Client: How can a small protein grip a surface where exposed hydrophobic side chains lie among charged ones and backbone groups that need hydrogen bonds? That is the problem at this site on Acinetobacter phosphoglycolate phosphatase.

The target is: MTIAKLEKRELIIFDLDGTLVDTVFDMAAAINAALHQMGLPTVNVEQIRLWVGQGSEKLCRKVLTELNYNDEALTDELCKVYLANYHLKTCVDSTLFEGVHEFLEDCKTKKISMACVTNKPRVLAMKLLEKLNLLDYFSLVIGGDTVAEKKPSPLPLIYTMRYFNLKHDQVLMIGDSRNDIEAARGAEIDCIAMSYGYNHGESIYDSHPQEVIDDLRRLLKR

The starting minibinder is: SRPTILDHALQEIRIFGIDIDYDDETGELIIKGGIDEAIEIVKEYVESFDSPKVKKLLEVLEKEAQ

Predicted structure:
């Protein structure tokens, strides 16, 4: 069944990393610069790809666990240095996935409201969106540090829906990971998942999204 | 119209739970508690974006906190 159709949607909520923007190379560069500065071994980008999407502290904890460190103070320091490096080089190798710009333009033309809800820190997300000339599409950006809980909690999606004063059937979530699907399910919002994104090495179908697509332009043909 | 960087900064302050009203043409500010937290939020925007309006907001907040 179904079908996630744009026809009655007043708001589309987007994840960022792995949904709109392919960010893993810049995140890996920032992590590896931080590890080098701290005298620790680096990790490869394919390992980082498995850990993107759960917030910066969890990313740093996963990195250190892979390096056989279990140390909260070291995790906090890695996260601090990583975020500082990422702020300096937010968008060097980050690019839009195919079809994203056309889809955002079509939603703008149709006057559908758009919000970004990401586990990435809010100001980093805004900086990335600005550098890619995407920020103006979004009336609201919720980062992992913006409300009391991150995805997979439904809280950031519920907050967003209340902000626009909309009912759950007027809202569509588009993401790329189990975190997005679980958050949307808890908020009773339909969720479309992108097949090309970052889902921790798991099949996105195992999280039972309403639909899986490989290009946002498929929604325009309906 | 599209939200500016200033609009996003004010939005974050309000999401944090701080009651703020700011007129960027007159520089008039009303803020009900939370001024130190608002300053910290706005500082990150000043560091991350080249926005004269956000820099002005930071100046107004810092004066109010004195």

Consultant: It has to cover the greasy parts while giving the polar ones suitable partners. All the structures and binding effects we discuss come from computation rather than measurement. Each variant is compared with the baseline, the best design so far.

Client: What about F16M? The binder's F16, in helix 1, has no consistent contact with the target.

Consultant: Predicted binding is essentially unchanged. M16 only grazes target T146, probably too lightly to matter, so the starting design remains the baseline.

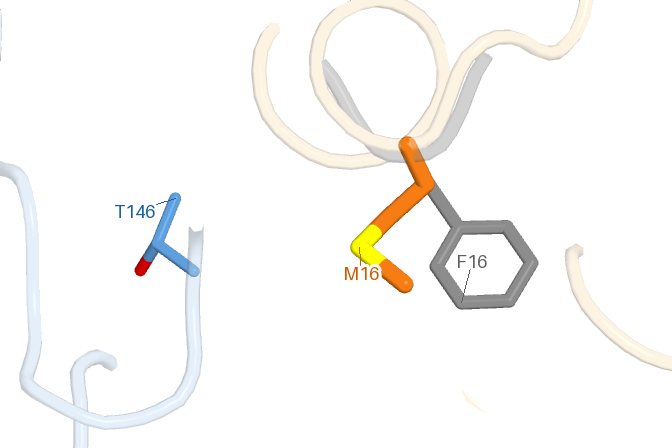
F16M beside target T146, with the old side chain gray, the new one orange and target residues blue. These views use one predicted model apiece and draw its polar contacts as dashes; a bond that most other predictions lack is treated as absent in the text.

Client: And F49N? The binder's loop residue F49 rests against target M126, K127 and E130.

Consultant: This variant is predicted to bind far worse. No reliable bound arrangement emerges. A small polar amide probably cannot replace a ring that covers methionine and the hydrocarbon stems of charged side chains.

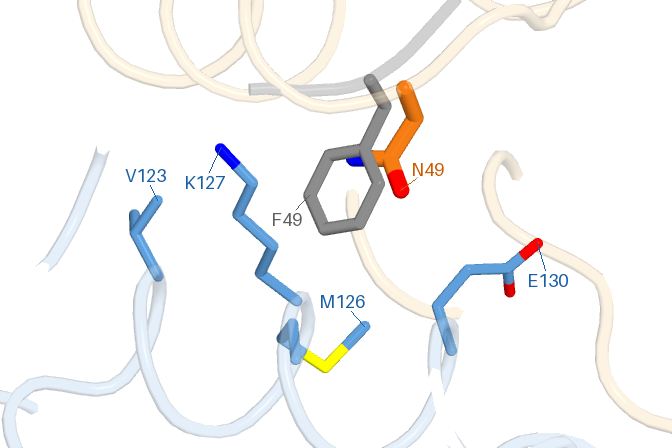
F49N with target V123, M126, K127 and E130.

Client: In helix 1, I15 lies against target T146 and Y159. What does I15V do?

Consultant: Predicted binding is sharply reduced, and the binder's placement becomes uncertain. Valine is just one carbon smaller, which suggests a closely fitted contact.

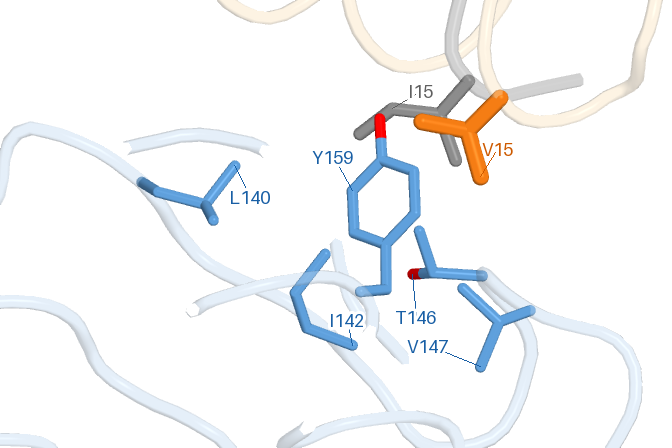
I15V with target L140, I142, T146, V147 and Y159.

Client: E12, on the same helix, leans on target R122 and forms a salt bridge with it. How does E12Y fare?

Consultant: It is predicted to bind about as well, so E12 stays. Y12 meets target R122 and T146. Elsewhere, binder H8 gains a hydrogen bond to the target's F138 backbone and F49 reaches target V123, while P3 leaves target S139. The gains may offset the lost salt bridge.

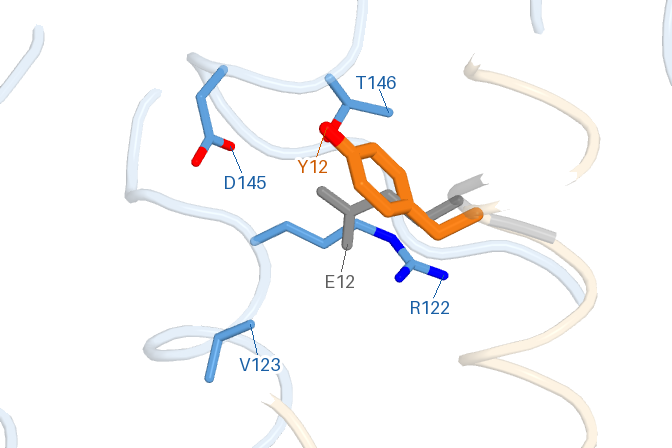
E12Y with target R122, V123, D145 and T146.

Client: What if F49L puts leucine where the ring covers target M126, K127 and E130?

Consultant: Predicted binding falls steeply, with no convincing complex. Hydrophobicity alone seems insufficient; the patch may need the ring's broad, flat face.

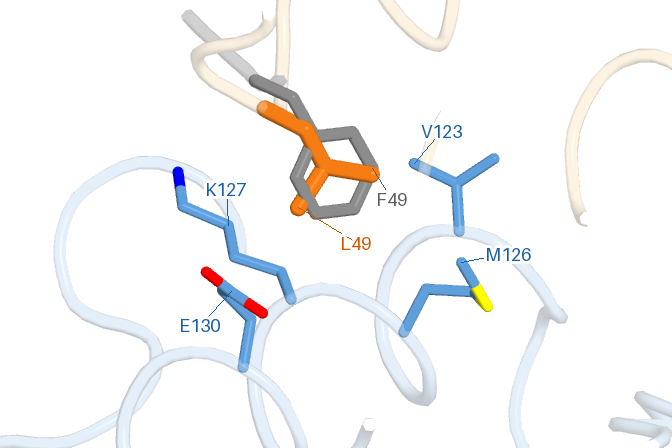
F49L with target V123, M126, K127 and E130.

Client: I5 in helix 1 just brushes target M126, E130 and L135. What about I5L?

Consultant: That is predicted to bind worse. L5 still skims M126 and L135, though not E130. Such faint contacts don't readily explain the loss.

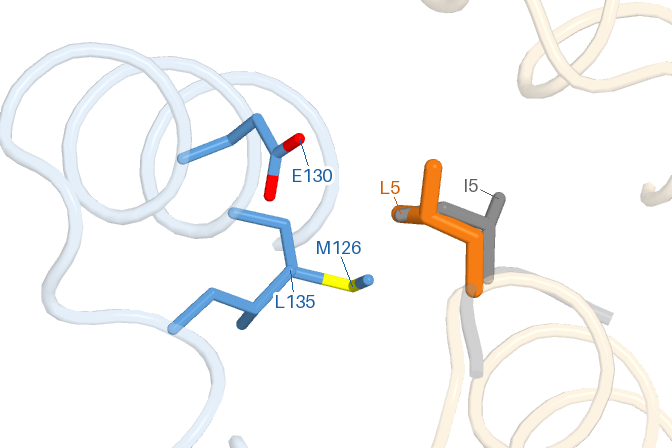
I5L with target M126, E130 and L135.

Client: In helix 2, Y45 hydrogen-bonds to target R122 and sits against V123 and M126. What happens with Y45E?

Consultant: Predicted binding is greatly reduced, and no dependable placement appears. Glutamate could in principle pair with arginine, but it probably cannot cover the two hydrophobic residues as tyrosine does.

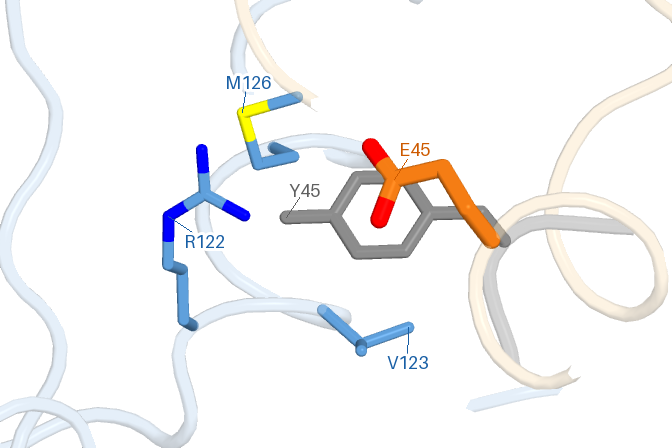
Y45E with target R122, V123 and M126.

Client: And Y45R, replacing the same contacts with target R122, V123 and M126?

Consultant: It too is predicted to bind far worse, with no trustworthy geometry. Losing the ring and bringing a positive charge near R122 are both plausible causes.

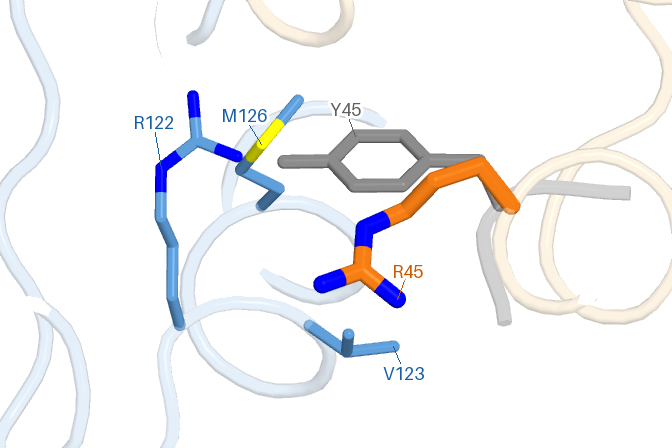
Y45R with target R122, V123 and M126.

Client: E12K changes the binder's salt-bridge partner for target R122. What follows?

Consultant: A large drop in predicted binding, leaving the complex poorly defined. Since neutral tyrosine is tolerated here, repulsion between lysine and R122 is a likelier cause than the missing salt bridge alone.

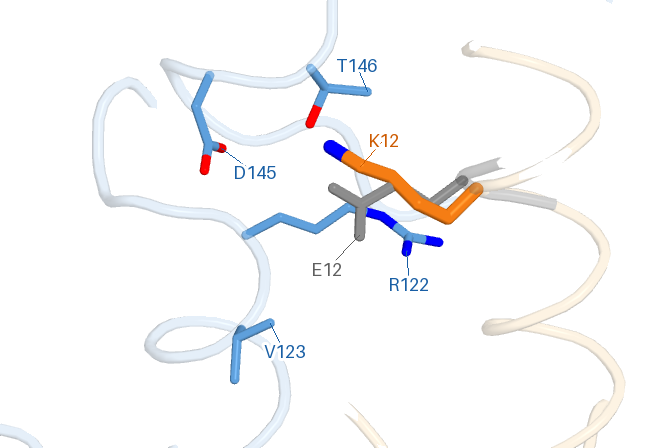
E12K with target R122, V123, D145 and T146.

Client: How about Y45W, a different aromatic where tyrosine meets target R122, V123 and M126?

Consultant: The variant is predicted to bind much worse and has no clear docking position. Tryptophan is bulkier and lacks the hydroxyl, so this spot may need tyrosine's particular combination of shape and hydrogen bonding.

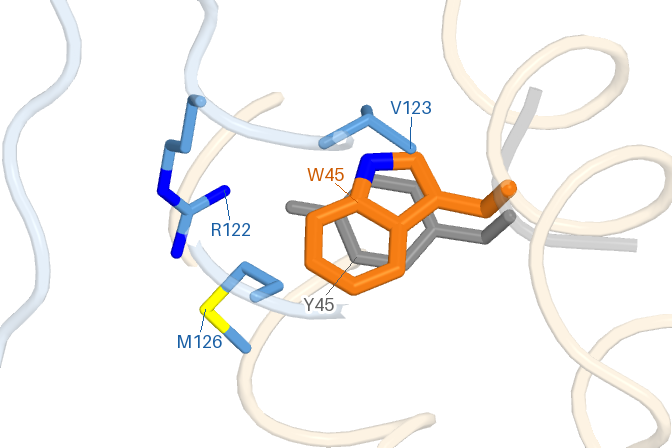
Y45W with target R122, V123 and M126.

Client: H8 in helix 1 touches target M126 and L135, and its backbone hydrogen-bonds to R122. What does H8R do?

Consultant: Predicted binding is improved. R8 keeps those contacts and adds hydrogen bonds to the target backbone at L135 and F138. Arginine's length and multiple donors probably let it reach carbonyl oxygens more effectively. This variant becomes the baseline.

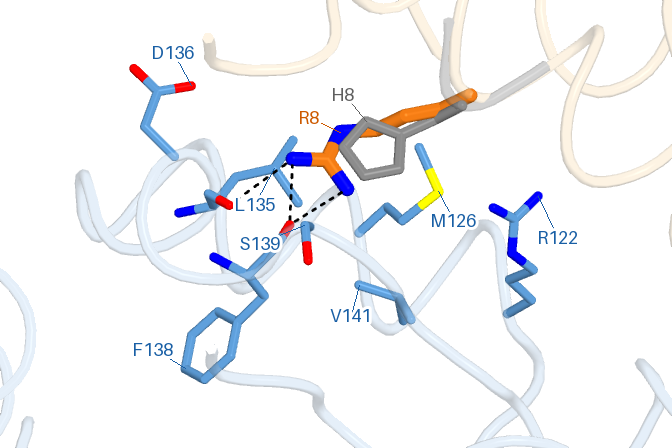
H8R with target R122, M126, L135, F138 and neighboring residues.

Client: On that baseline, what about S48A? The helix 2 serine lightly contacts target H87, V123 and K127.

Consultant: It is predicted to bind worse. A48 settles against target V123 and M126, and the binder shifts. Binder I15 gains contact with target Y163, E47 with target V123, and E44 forms a salt bridge to target R122. However, R8 loses its backbone hydrogen bond to R122 and its contact with M126, and P3 leaves target S139. Those losses apparently outweigh the gains.

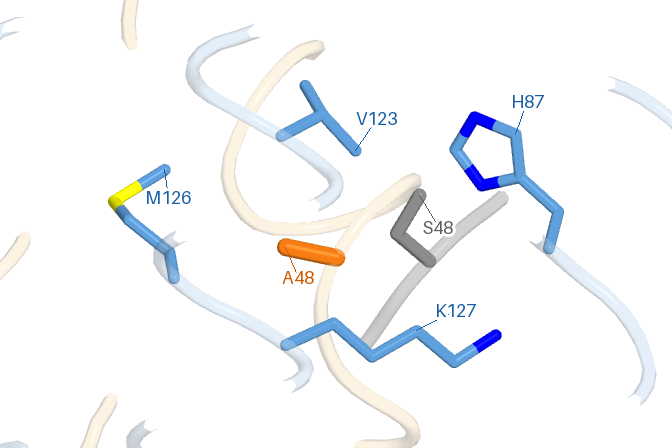
S48A with target H87, V123, M126 and K127.

Client: I15L rearranges the side chain lying against target T146 and Y159. How does it compare?

Consultant: Predicted binding is much reduced. L15 retains both contacts and adds target I142, while binder P3 loses target S139. The contacts don't account for so large a drop, though isoleucine's branching may fit better.

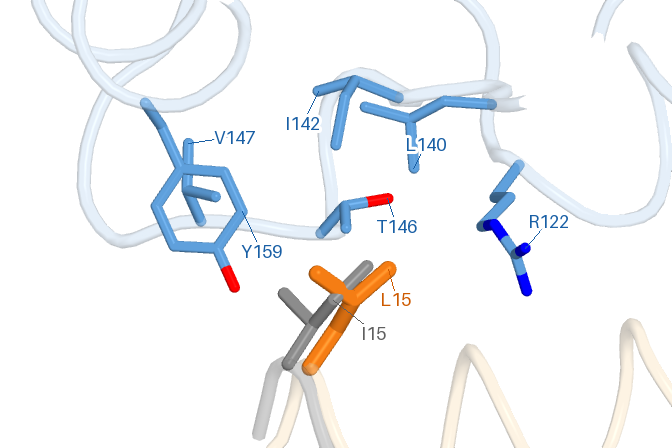
I15L with target I142, T146, Y159 and neighboring residues.

Client: The binder's loop residue R2 rests on target D136 and forms a salt bridge with it, while lying near target K108. What about R2P?

Consultant: This one is predicted to bind better. P2 still touches D136, without the salt bridge or the positive charge beside K108. Relief of repulsion may help, as may a stiffer loop. That charge contact also disappears in F16M without a predicted benefit, so it may not be the whole explanation. R2P joins H8R in the baseline.

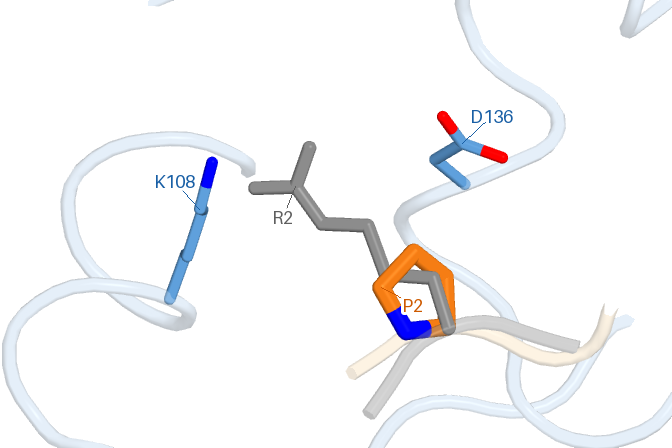
R2P with target K108 and D136.

Client: What does I15S do to the position against target T146 and Y159?

Consultant: It is predicted to bind far worse, with no well-defined placement. Small, polar serine presumably leaves the hydrophobic surface uncovered.

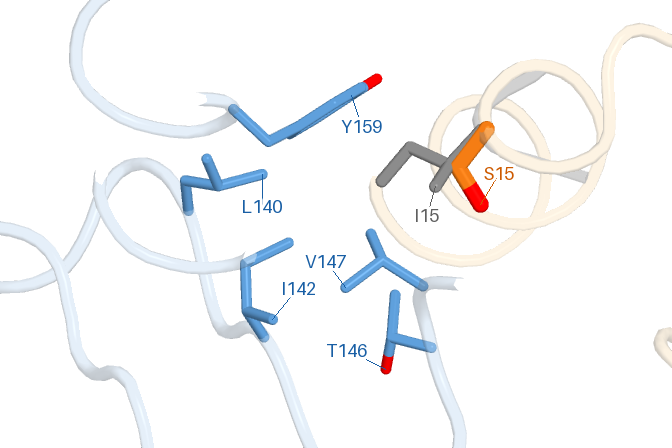
I15S, laid onto the earlier design's pose, with target L140, I142, T146, V147 and Y159.

Client: E44 in helix 2 contacts target V123. How does E44Y fare?

Consultant: Predicted binding is reduced, so E44 stays. Y44 touches target H87 as well as V123, which doesn't explain the decline. Perhaps negative charge is useful in the neighborhood of target R122.

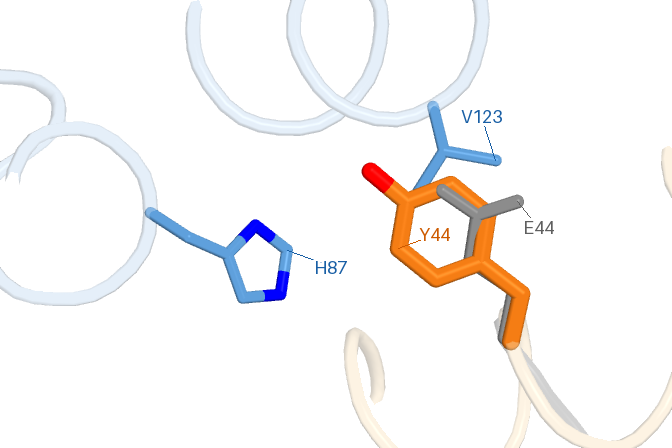
E44Y with target H87 and V123.

Client: Which design comes out best overall?

Consultant: The one carrying the mutations R2P+H8R. It is predicted to bind far better than the start, with a confidently modelled interface.

Its sequence is: SPPTILDRALQEIRIFGIDIDYDDETGELIIKGGIDEAIEIVKEYVESFDSPKVKKLLEVLEKEAQ

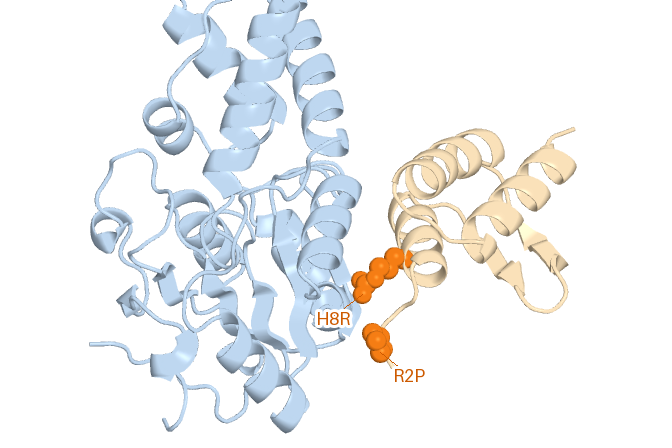
The whole final complex, with the target pale blue, the binder pale orange and the R2P+H8R side chains as orange spheres.

Client: So what does this target want from a binder?

Consultant: The predictions favor closely fitted hydrophobic contacts supported by hydrogen bonds. Binder I15 lies against target T146 and Y159, while the rings of Y45 and F49 cover the patch around target M126. Every replacement tried at those positions greatly reduces predicted binding, even the conservative ones.

Around them, the predictions favor arginine at binder position 8 to reach the target backbone, and proline at position 2 beside target D136. Glutamate or tyrosine suits position 12, next to target R122. Binder Q11 hydrogen-bonds to target R122, Y163 and the S139 backbone, though no variant tests it.

They argue against positive charge at positions 12 and 45, and for keeping I5, E44 and S48 over the alternatives tried. Extra contacts alone are no guarantee of better predicted binding, especially when they displace existing ones.